# Editing a minibinder against a helix-turn-helix transcriptional regulator

The target was a helix-turn-helix transcriptional regulator from Enterobacterales.

Target sequence: MKTNYQFYSHDAFLTIGVSSLLDYILSMDISLEPRKLDILLVSNISLLNIDAFCRGLDTKKSYFVIGSSDAWHMLNGLKGLRLEGFIDISKPLNEIKIDLFFMLKGSKSTNATNICPVQTDETILSYREKFVLNCIASGISTSSIAKRLGLSVKTVSSQKRSMMKKLHVYSNQQLIVKARMSNYLNSL

Starting binder sequence: GDTLSLSVYKDKDTGKEKISVSFYSPDNKLPISATFDLSYFGDEEEIKKKLTDSVRLAIEGLKFVKN

In silico complex, binder last:
């Protein structure tokens, strides 16, 4: 039986690159056990519309992630999303090929993936930070958040920066998307 | 040298705005292109900044799908 895999991607260039390398590896005379792989192809392009991307995913499946570190950190720790591993496409091509080979064999290698344990927002964020995050997801301005909490705008901005560091997001847009995706996945 | 170009257009059949991304390298002689729904992306310059690794991997992968 042949290895069977399915891509989930909004980045056609990434899809071309990964499919071409997999076709090359599978064309080599290598003994591989038959298996089915569900593969998320996520790049920095995917981050612009990550909420639309995630809406199409089956929360009962486990996914292997191939893409950018920023996209990995956006997905990692979201409740209801099972991630098996990650291949960073910024690595040298030979390392990416090795990582793809081990993905196909079903082996985990400390050199093939830099997988962190699954994180949850509950274990990272304080109650105050969760409240601020929910306000941000609802589109409430920093000044309105400050008024609601009896805090200065500077204090709310500092709390936003602290959350961004804890959640490994690097822009307001990424923070908003992560907040909305967390609320969406938690409501399932 | 290497050329990355973007073209924004409206799909006549669906009415949706789309962006066509094309990469040309003299080493390969063949352009690589893909089309995306513009609604998934911000502006054109943001798309260019975020394409570098994906385009590089596409080019390298296609070198193995030869002849």
């Amino acid at each position: 039986m042949k290895t069977n895999y399915q891509f989930y991607s909004h980045d056609a260039f990434l899809t071309i690159g990964v499919s071409s390398l997999l076709d090359y590896i599978l064309s080599m005379d290598i003994s591989l056990e038959p298996r089915k792989l569900d593969i998320l192809l996520v790049s920095n392009i995917s981050l612009l519309n990550i909420d639309a991307f995630c809406r199409g995913l089956d929360t009962k499946k486990s996914y292997f992630v191939i893409g950018s570190s920023d996209a990995w950190h956006m997905l990692n720790g979201l409740k209801g999303l099972r991630l098996e591993g990650f291949i960073d496409i910024s690595k040298p091509l030979n390392e990416i090929k090795i990582d793809l080979f081990f993905m196909l064999k079903g082996s985990k290698s400390t050199n093939a993936t830099n997988i962190c344990p699954v994180q949850t927002d509950e274990t990272i964020l304080s109650y105050r930070e969760k409240f601020v995050l929910n306000c941000i997801a609802s589109g409430i301005s920093t000044s309105s958040i400050a008024k609601r909490l009896g805090l200065s705008v500077k204090t709310v901005s500092s709390q936003k920066r602290s959350m961004m560091k804890k959640l490994h997001v690097y822009s307001n847009q990424q923070l908003i998307v992560k907040a909305r995706m967390s609320n969406y996945l938690n409501s399932l | 040298g290497d050329t990355l170009s973007l073209s924004v257009y409206k799909d006549k059949d669906t009415g949706k705005e789309k962006i066509s991304v094309s990469f040309y390298s003299p080493d390969n002689k063949l352009p690589i292109s893909a089309t995306f729904d513009l609604s998934y992306f911000g502006d054109e310059e943001e798309i260019k900044k975020k394409l570098t690794d994906s385009v590089r991997l596409a080019i390298e992968g296609l070198k193995f799908v030869k002849n």

All structures and outcomes here were computed, and none was confirmed by experiment.

Trial 1. The binder received Y40→N in a loop, with I47→A and L57→F in its helix. The starting design, which served as the baseline, could not be placed reliably on the target, so the old residues had no known partners. Predicted binding was about the same, and the edits were dropped. The variant had no dependable placement either, so this combination was apparently not enough to define an interface.

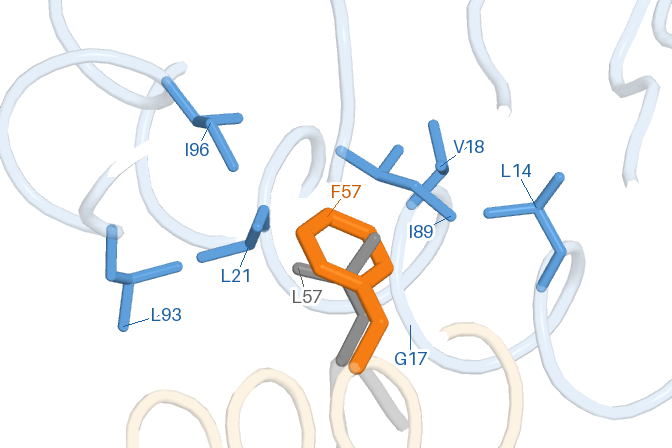
L57→F among target L14, G17, V18, L21, I89, L93 and I96, with the old side chain in gray, the new one in orange and target residues in blue. Throughout, dashed lines are the polar contacts of just the one model drawn; the description keeps to bonds found in a majority of the models.

Trial 2. L51→P, S54→D, A58→V and G61→E all fell in the binder's helix, again at positions without known contacts. The variant was predicted to bind more weakly and was discarded. Its position on the target remained uncertain, so contacts could not explain the loss. Proline tends to break helices, which made P51 a suspect, though it was never tested alone.

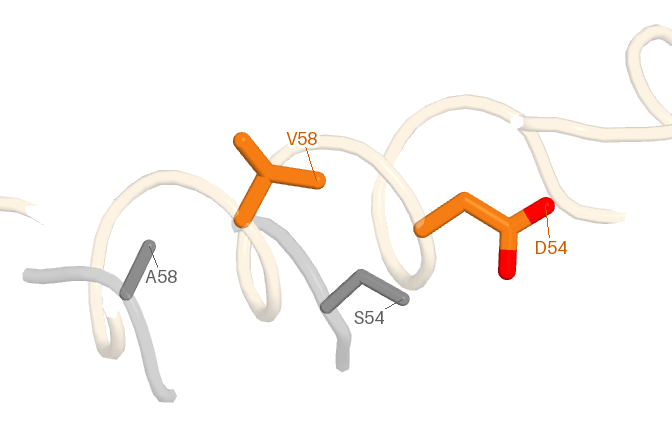
S54→D and A58→V, with the old binder laid onto the new pose and no target residue near enough to draw.

Trial 3. T35→D in the binder's third strand was combined with L57→F and G61→A in the helix, none of whose old residues had an assignable partner. This design was predicted to bind more tightly and became the baseline. It now had a defined seat: binder F57 lay against target L14, G17, V18, L21, I89 and I96, and binder A61 met target G17 and L21. Binder D35 made no lasting contact. The ring probably filled a hydrophobic hollow, while alanine could steady the helix and still fit opposite a glycine. Since L57→F had not sufficed in trial 1, the accompanying edits seemed to matter.

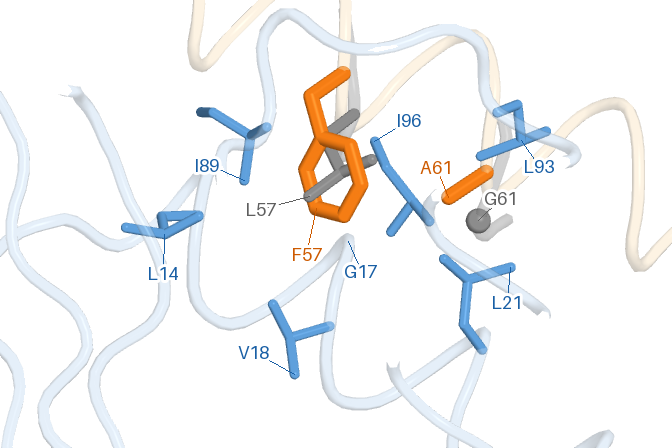
L57→F and G61→A with target L14, G17, V18, L21, I89, L93 and I96.

Trial 4. The edits were S20→R and S33→A in the strands, Y40→N in the loop and V55→I in the helix. Binder S20 had no regular partner, S33 grazed target F13, V55 rested against that same ring, and Y40 lay on target L48 and N49. The set was predicted to be advantageous and was carried forward. Binder R20, A33 and I55 behaved like their predecessors, while N40 kept only target L48. Elsewhere, binder F41 gained target L48, K50 reached target I45 and S54 hydrogen-bonded to target S43, although F64 left target L21. Isoleucine may have covered target F13 better, but no single edit could be credited.

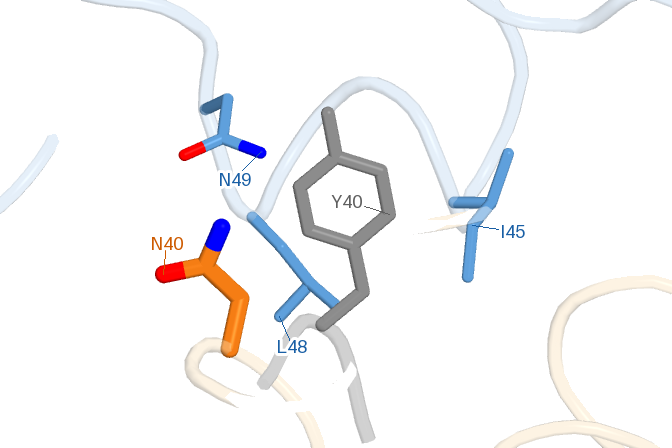
Y40→N beside target I45, L48 and N49.

Trial 5. Next came S5→T in the first strand, A34→G in the third and G42→K in the loop. Of the old residues, only A34 touched the target consistently, at F13. Tighter binding was predicted, making this the baseline. Binder G34 only skimmed target A12 and F13, binder T5 and K42 stayed out of the interface, and binder V65 picked up target L21. Removing a methyl group may have let the binder settle differently around the target's ring.

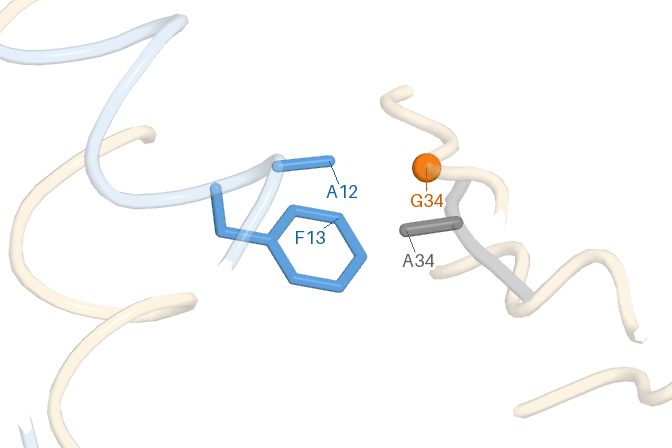
A34→G beside target A12 and F13.

Trial 6. Two binder alanines were enlarged by A33→W and A61→L. A33 had brushed target F13 and I16, while A61 sat against target G17 and L21. The pair was predicted to be severely damaging and was rejected. The binder could no longer be positioned with confidence. Leucine plausibly lacked room where the helix passed target G17, though the bulky tryptophan could also have been responsible.

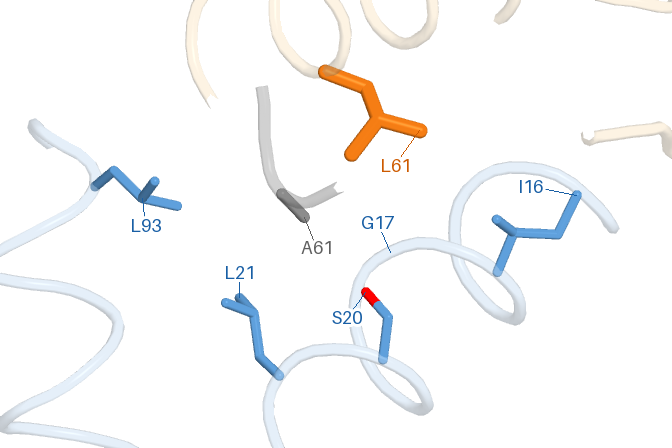
A61→L, with the variant laid onto the earlier design's pose, near target I16, G17, S20, L21 and L93.

Trial 7. A lone edit, P31→T, replaced a proline in the binder's third strand that had no persistent contact with the target. The result was predicted to bind more tightly, and the edit was kept. T31 found no partner either, so contacts did not explain the gain. Threonine suits β-strands and restores the backbone NH that proline lacks, so it may have steadied the sheet.

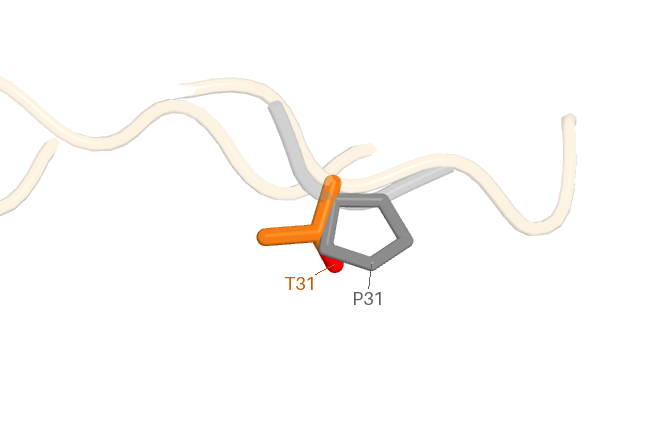
P31→T, with no target residue within drawing range.

Trial 8. L62→V shortened a binder helix residue that leaned on target I16. Binding was predicted to be weaker, so leucine stayed. V62 made only glancing contact with target I16 and S20. The likely cost was looser hydrophobic packing, perhaps compounded by the poorer fit of a β-branched residue in a helix.

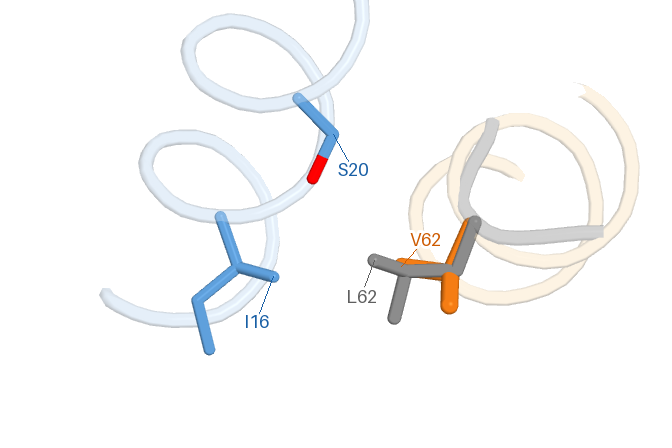
L62→V beside target I16 and S20.

Trial 9. I32→T in the third strand accompanied A58→M and L62→I in the helix. Binder I32 had covered target F13 and I16, with A58 touching the former and L62 the latter. This variant was predicted to bind far more weakly and was set aside. Binder T32 and M58 each touched both target residues, and F57 added target L93, but I62 only grazed target I16 and S20. Extra contacts evidently did not mean a better fit. Threonine brought a hydroxyl to a greasy patch, methionine may have crowded it, and isoleucine echoed valine's loose contact in trial 8.

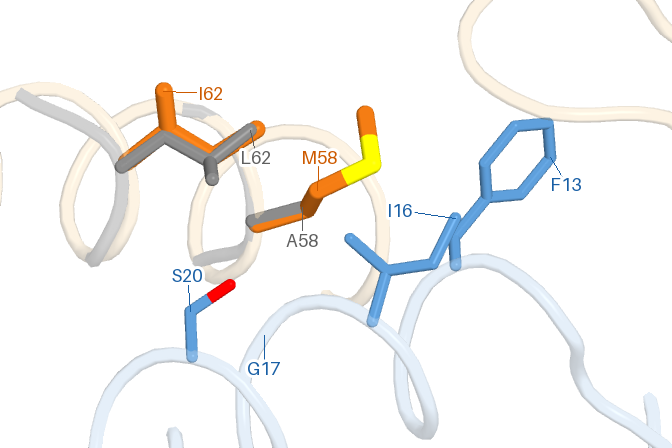
A58→M and L62→I with target F13, I16, G17 and S20.

Trial 10. T5→K and K10→T in the first strand, plus K49→S in the helix, changed binder residues outside the interface. They were predicted to be tolerated, with no clear gain, and the baseline stood. The new side chains also stayed clear of the target, which probably explained the indifference. Binder L51 lost target F13 and binder V65 lost target L21 without an evident net cost.

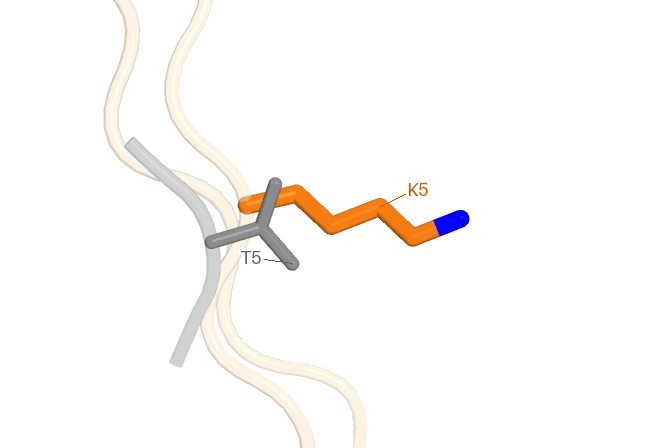
T5→K, with no target residue close enough to show.

Trial 11. This trial combined F36→H in the third strand with F57→Y and A58→V in the helix. Binder F36 had lain against target F13 and I45, F57 occupied the hollow around target G17, and A58 touched target F13. Much weaker binding was predicted, and none of the edits was kept. The complex lost its well-defined arrangement. Both ring edits put polar atoms against hydrophobic surfaces, where burial is costly, and valine added bulk, so any of them could have contributed.

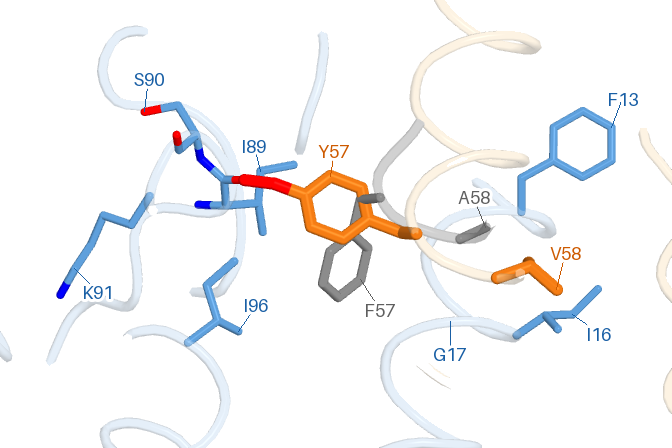
F57→Y and A58→V with target F13, I16, G17, I89, S90, K91 and I96.

Trial 12. The binder's helix received S54→D, R56→V and F57→V. In the baseline, S54 hydrogen-bonded to target D11, R56 brushed target I89 and S90, and F57 filled the hollow. The combination was predicted to be damaging and was dropped. Binder D54 hydrogen-bonded to target S43 but pressed its negative charge against target D11. V56 lost touch with the target, and V57 only skimmed target L14, G17 and I89, although binder A58 gained target I16. Charge repulsion and an underfilled hollow were both plausible causes.

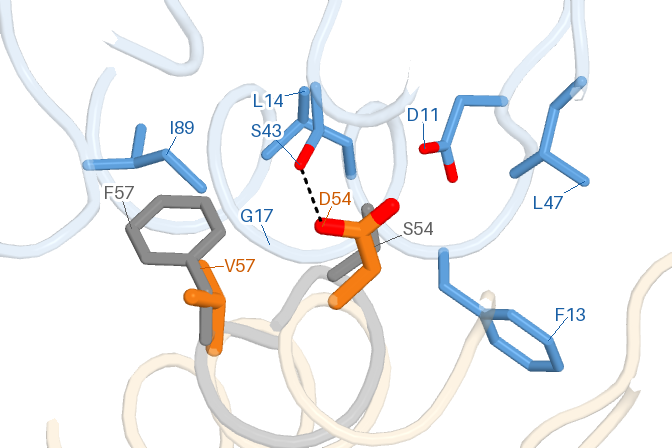
F57→V and S54→D with target D11, F13, L14, G17, S43, L47 and I89.

Trial 13. G34→V changed the strand glycine that lightly touched target A12 and F13, while F57→M replaced the ring in the hollow. The design was predicted to bind far more weakly, leaving the baseline in place. Binder V34 pressed more fully on target A12 and F13, but M57 reached only target G17 and V18. Binder F36 and L51 lost target F13, and V65 lost target L21, while L51 found target L47 and D53 met target I89 and S90. Valine may have displaced its neighbors, and flexible methionine probably could not stand in for a broad, flat ring.

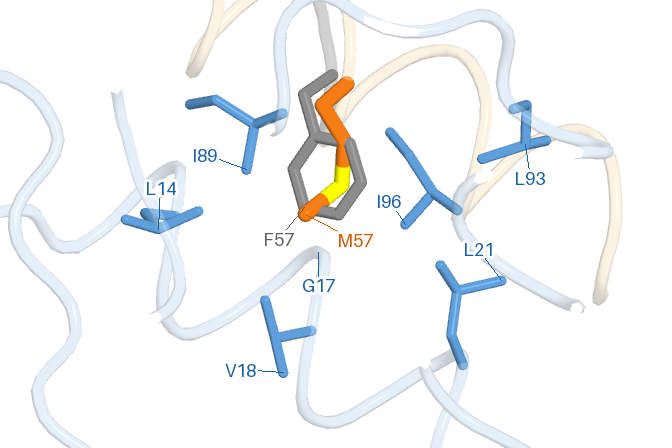
F57→M among target L14, G17, V18, L21, I89, L93 and I96.

Trial 14. F41→L altered a binder loop residue that rested on target I45 and L48. On its own, the edit was predicted to be damaging, and phenylalanine was retained. L41 touched target L47 instead. Binder L51 moved from target F13 to L47, F36 gained target D11, and K50 formed a backbone hydrogen bond with target N44. These shifts apparently did not make up for the ring's larger surface.

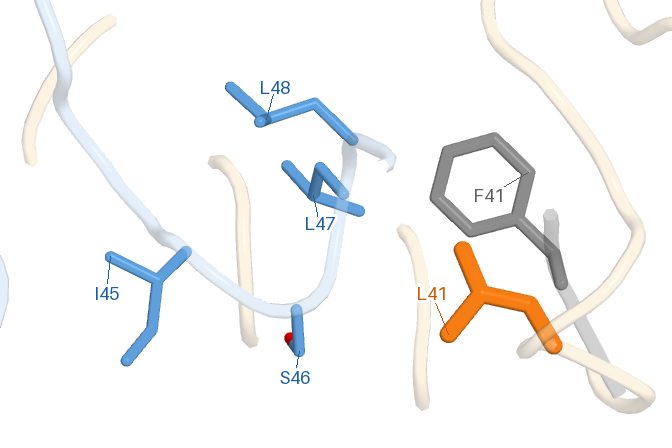
F41→L beside target I45, S46, L47 and L48.

Trial 15. D53→G and K66→R both lay in the binder's helix, where D53 grazed target I89 and K66 had no stable partner. The pair was predicted to bind more tightly and became the baseline. Neither new residue held a target contact, but binder F36 gained target D11 and A58 gained target I16, while L51 lost target F13. Removing a carboxylate beside hydrophobic target I89 may have helped, although the edits were not separated and the contacts gave no firm explanation.

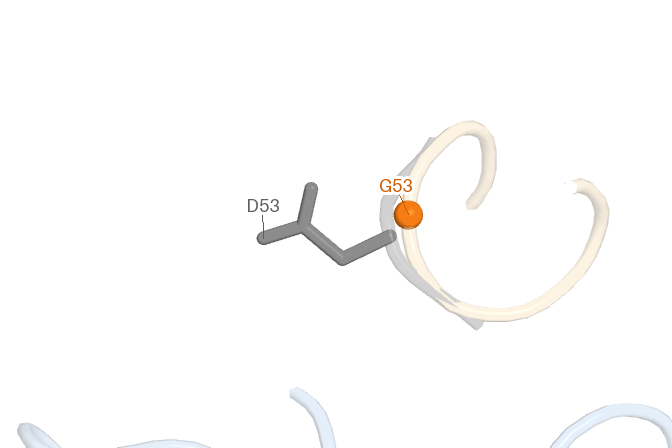
D53→G, with no target residue near enough to draw.

Trial 16. D27→K reversed the charge of a binder loop residue that did not engage the target. Predicted binding was essentially unchanged, and the edit was not adopted. K27 also had no partner, suggesting that charge mattered little there. Binder N40 and F41 traded target L47 for target N49 and I45, respectively, while L51 regained target F13 and F36 lost target D11. These contacts seemed able to shuffle at little cost.

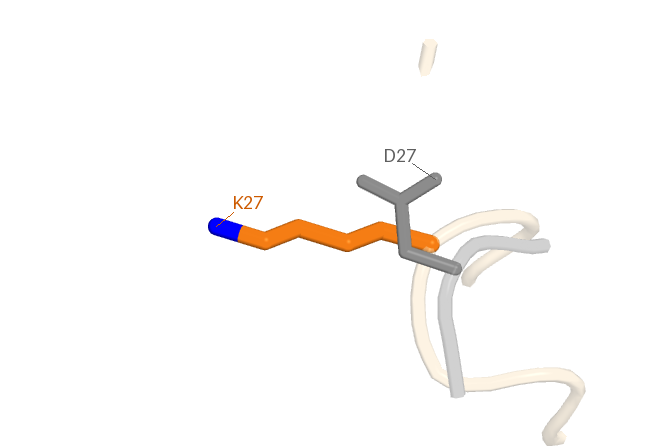
D27→K, with no target residue in drawing range.

Trial 17. F57→I was the only edit, at the helix position touching target L14, G17, V18, L21, I89, L93 and I96. It was predicted to be severely damaging and was rejected. Binder I57 retained only target G17 and I89. The binder's loop shifted from target L47 toward N44 and N49, and binder K50 lost its hydrogen bond to target S46. With position 57 isolated, hydrophobicity alone looked insufficient: the hollow seemed to need the reach and shape of phenylalanine.

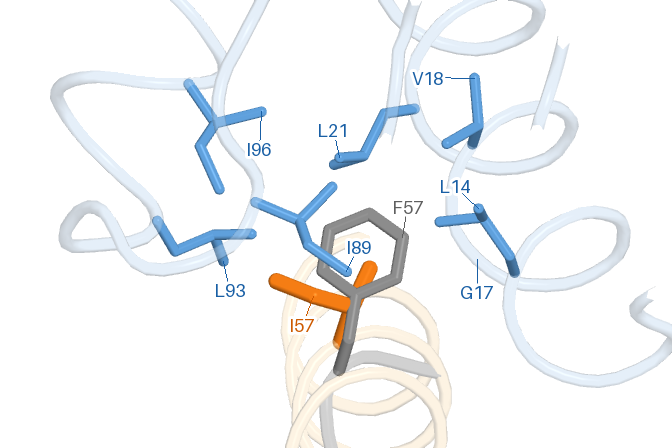
F57→I among target L14, G17, V18, L21, I89, L93 and I96.

Trial 18. A33→N and F36→D in the third strand were joined by E60→S in the helix. Binder A33 had skimmed target A12, F13 and I16, F36 lay against target D11 and F13, and E60 brushed target L93. The variant was predicted to bind much more weakly and was discarded. N33 and D36 both fell out of contact, while S60 kept its light touch. Binder K50 moved from target S46 to N44, S54 hydrogen-bonded to target S43, and the loop left target L47. Uncovering target F13 and introducing an acid near target D11 probably both hurt.

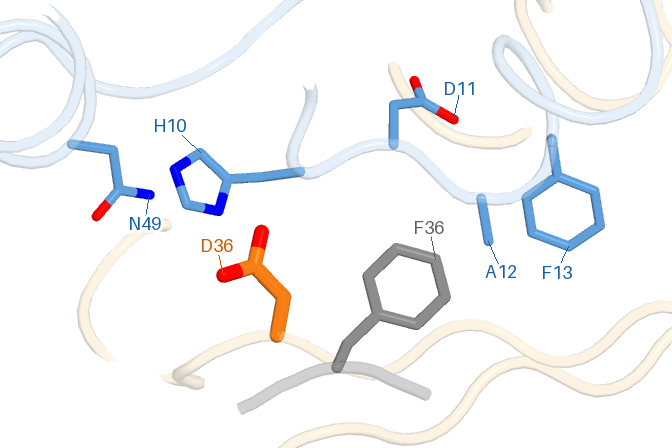
F36→D with target H10, D11, A12, F13 and N49.

The best design overall came from trial 15 and was predicted to bind far more tightly than the start, with a confidently modelled interface. It carried S5→T, S20→R, P31→T, S33→A, A34→G, T35→D, Y40→N, G42→K, D53→G, V55→I, L57→F, G61→A and K66→R.

Final binder sequence: GDTLTLSVYKDKDTGKEKIRVSFYSPDNKLTIAGDFDLSNFKDEEEIKKKLTGSIRFAIEALKFVRN

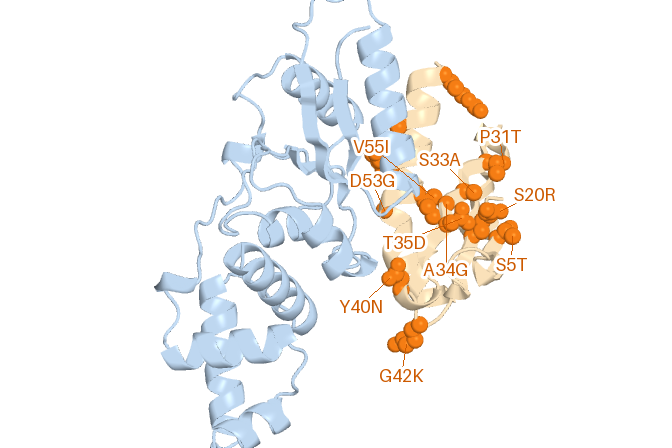
The whole final complex, with the target in pale blue, the binder in pale orange and side chains that differ from the start as orange spheres.

The predictions favored a binder that covered two neighboring hydrophobic areas. The hollow formed by target L14, G17, V18, L21, I89, L93 and I96 called for phenylalanine at binder position 57. Beside it, a small A61 faced target G17, while binder F64 and V65 extended the cover over target L21 and Y24. The other area, target F13 and I16, was enclosed by nonpolar binder residues V21, I32, F36, I55, A58 and L62, with leucine preferred to valine at 62. At the rim, the favored design kept an aromatic F41 against the target's stretch from I45 to L48, with hydrogen bonds from binder S54 to target D11 and binder K50 to target S46. Away from the contacts, threonine was preferred to proline at strand position 31.

The predictions argued most clearly against losing the ring at binder position 57 and against shrinking 41 or 62. With less certainty, because those edits came in groups, they also disfavored larger side chains at 33, 34, 58 and 61, polar groups at 32, 36 and 57, and acids facing target D11.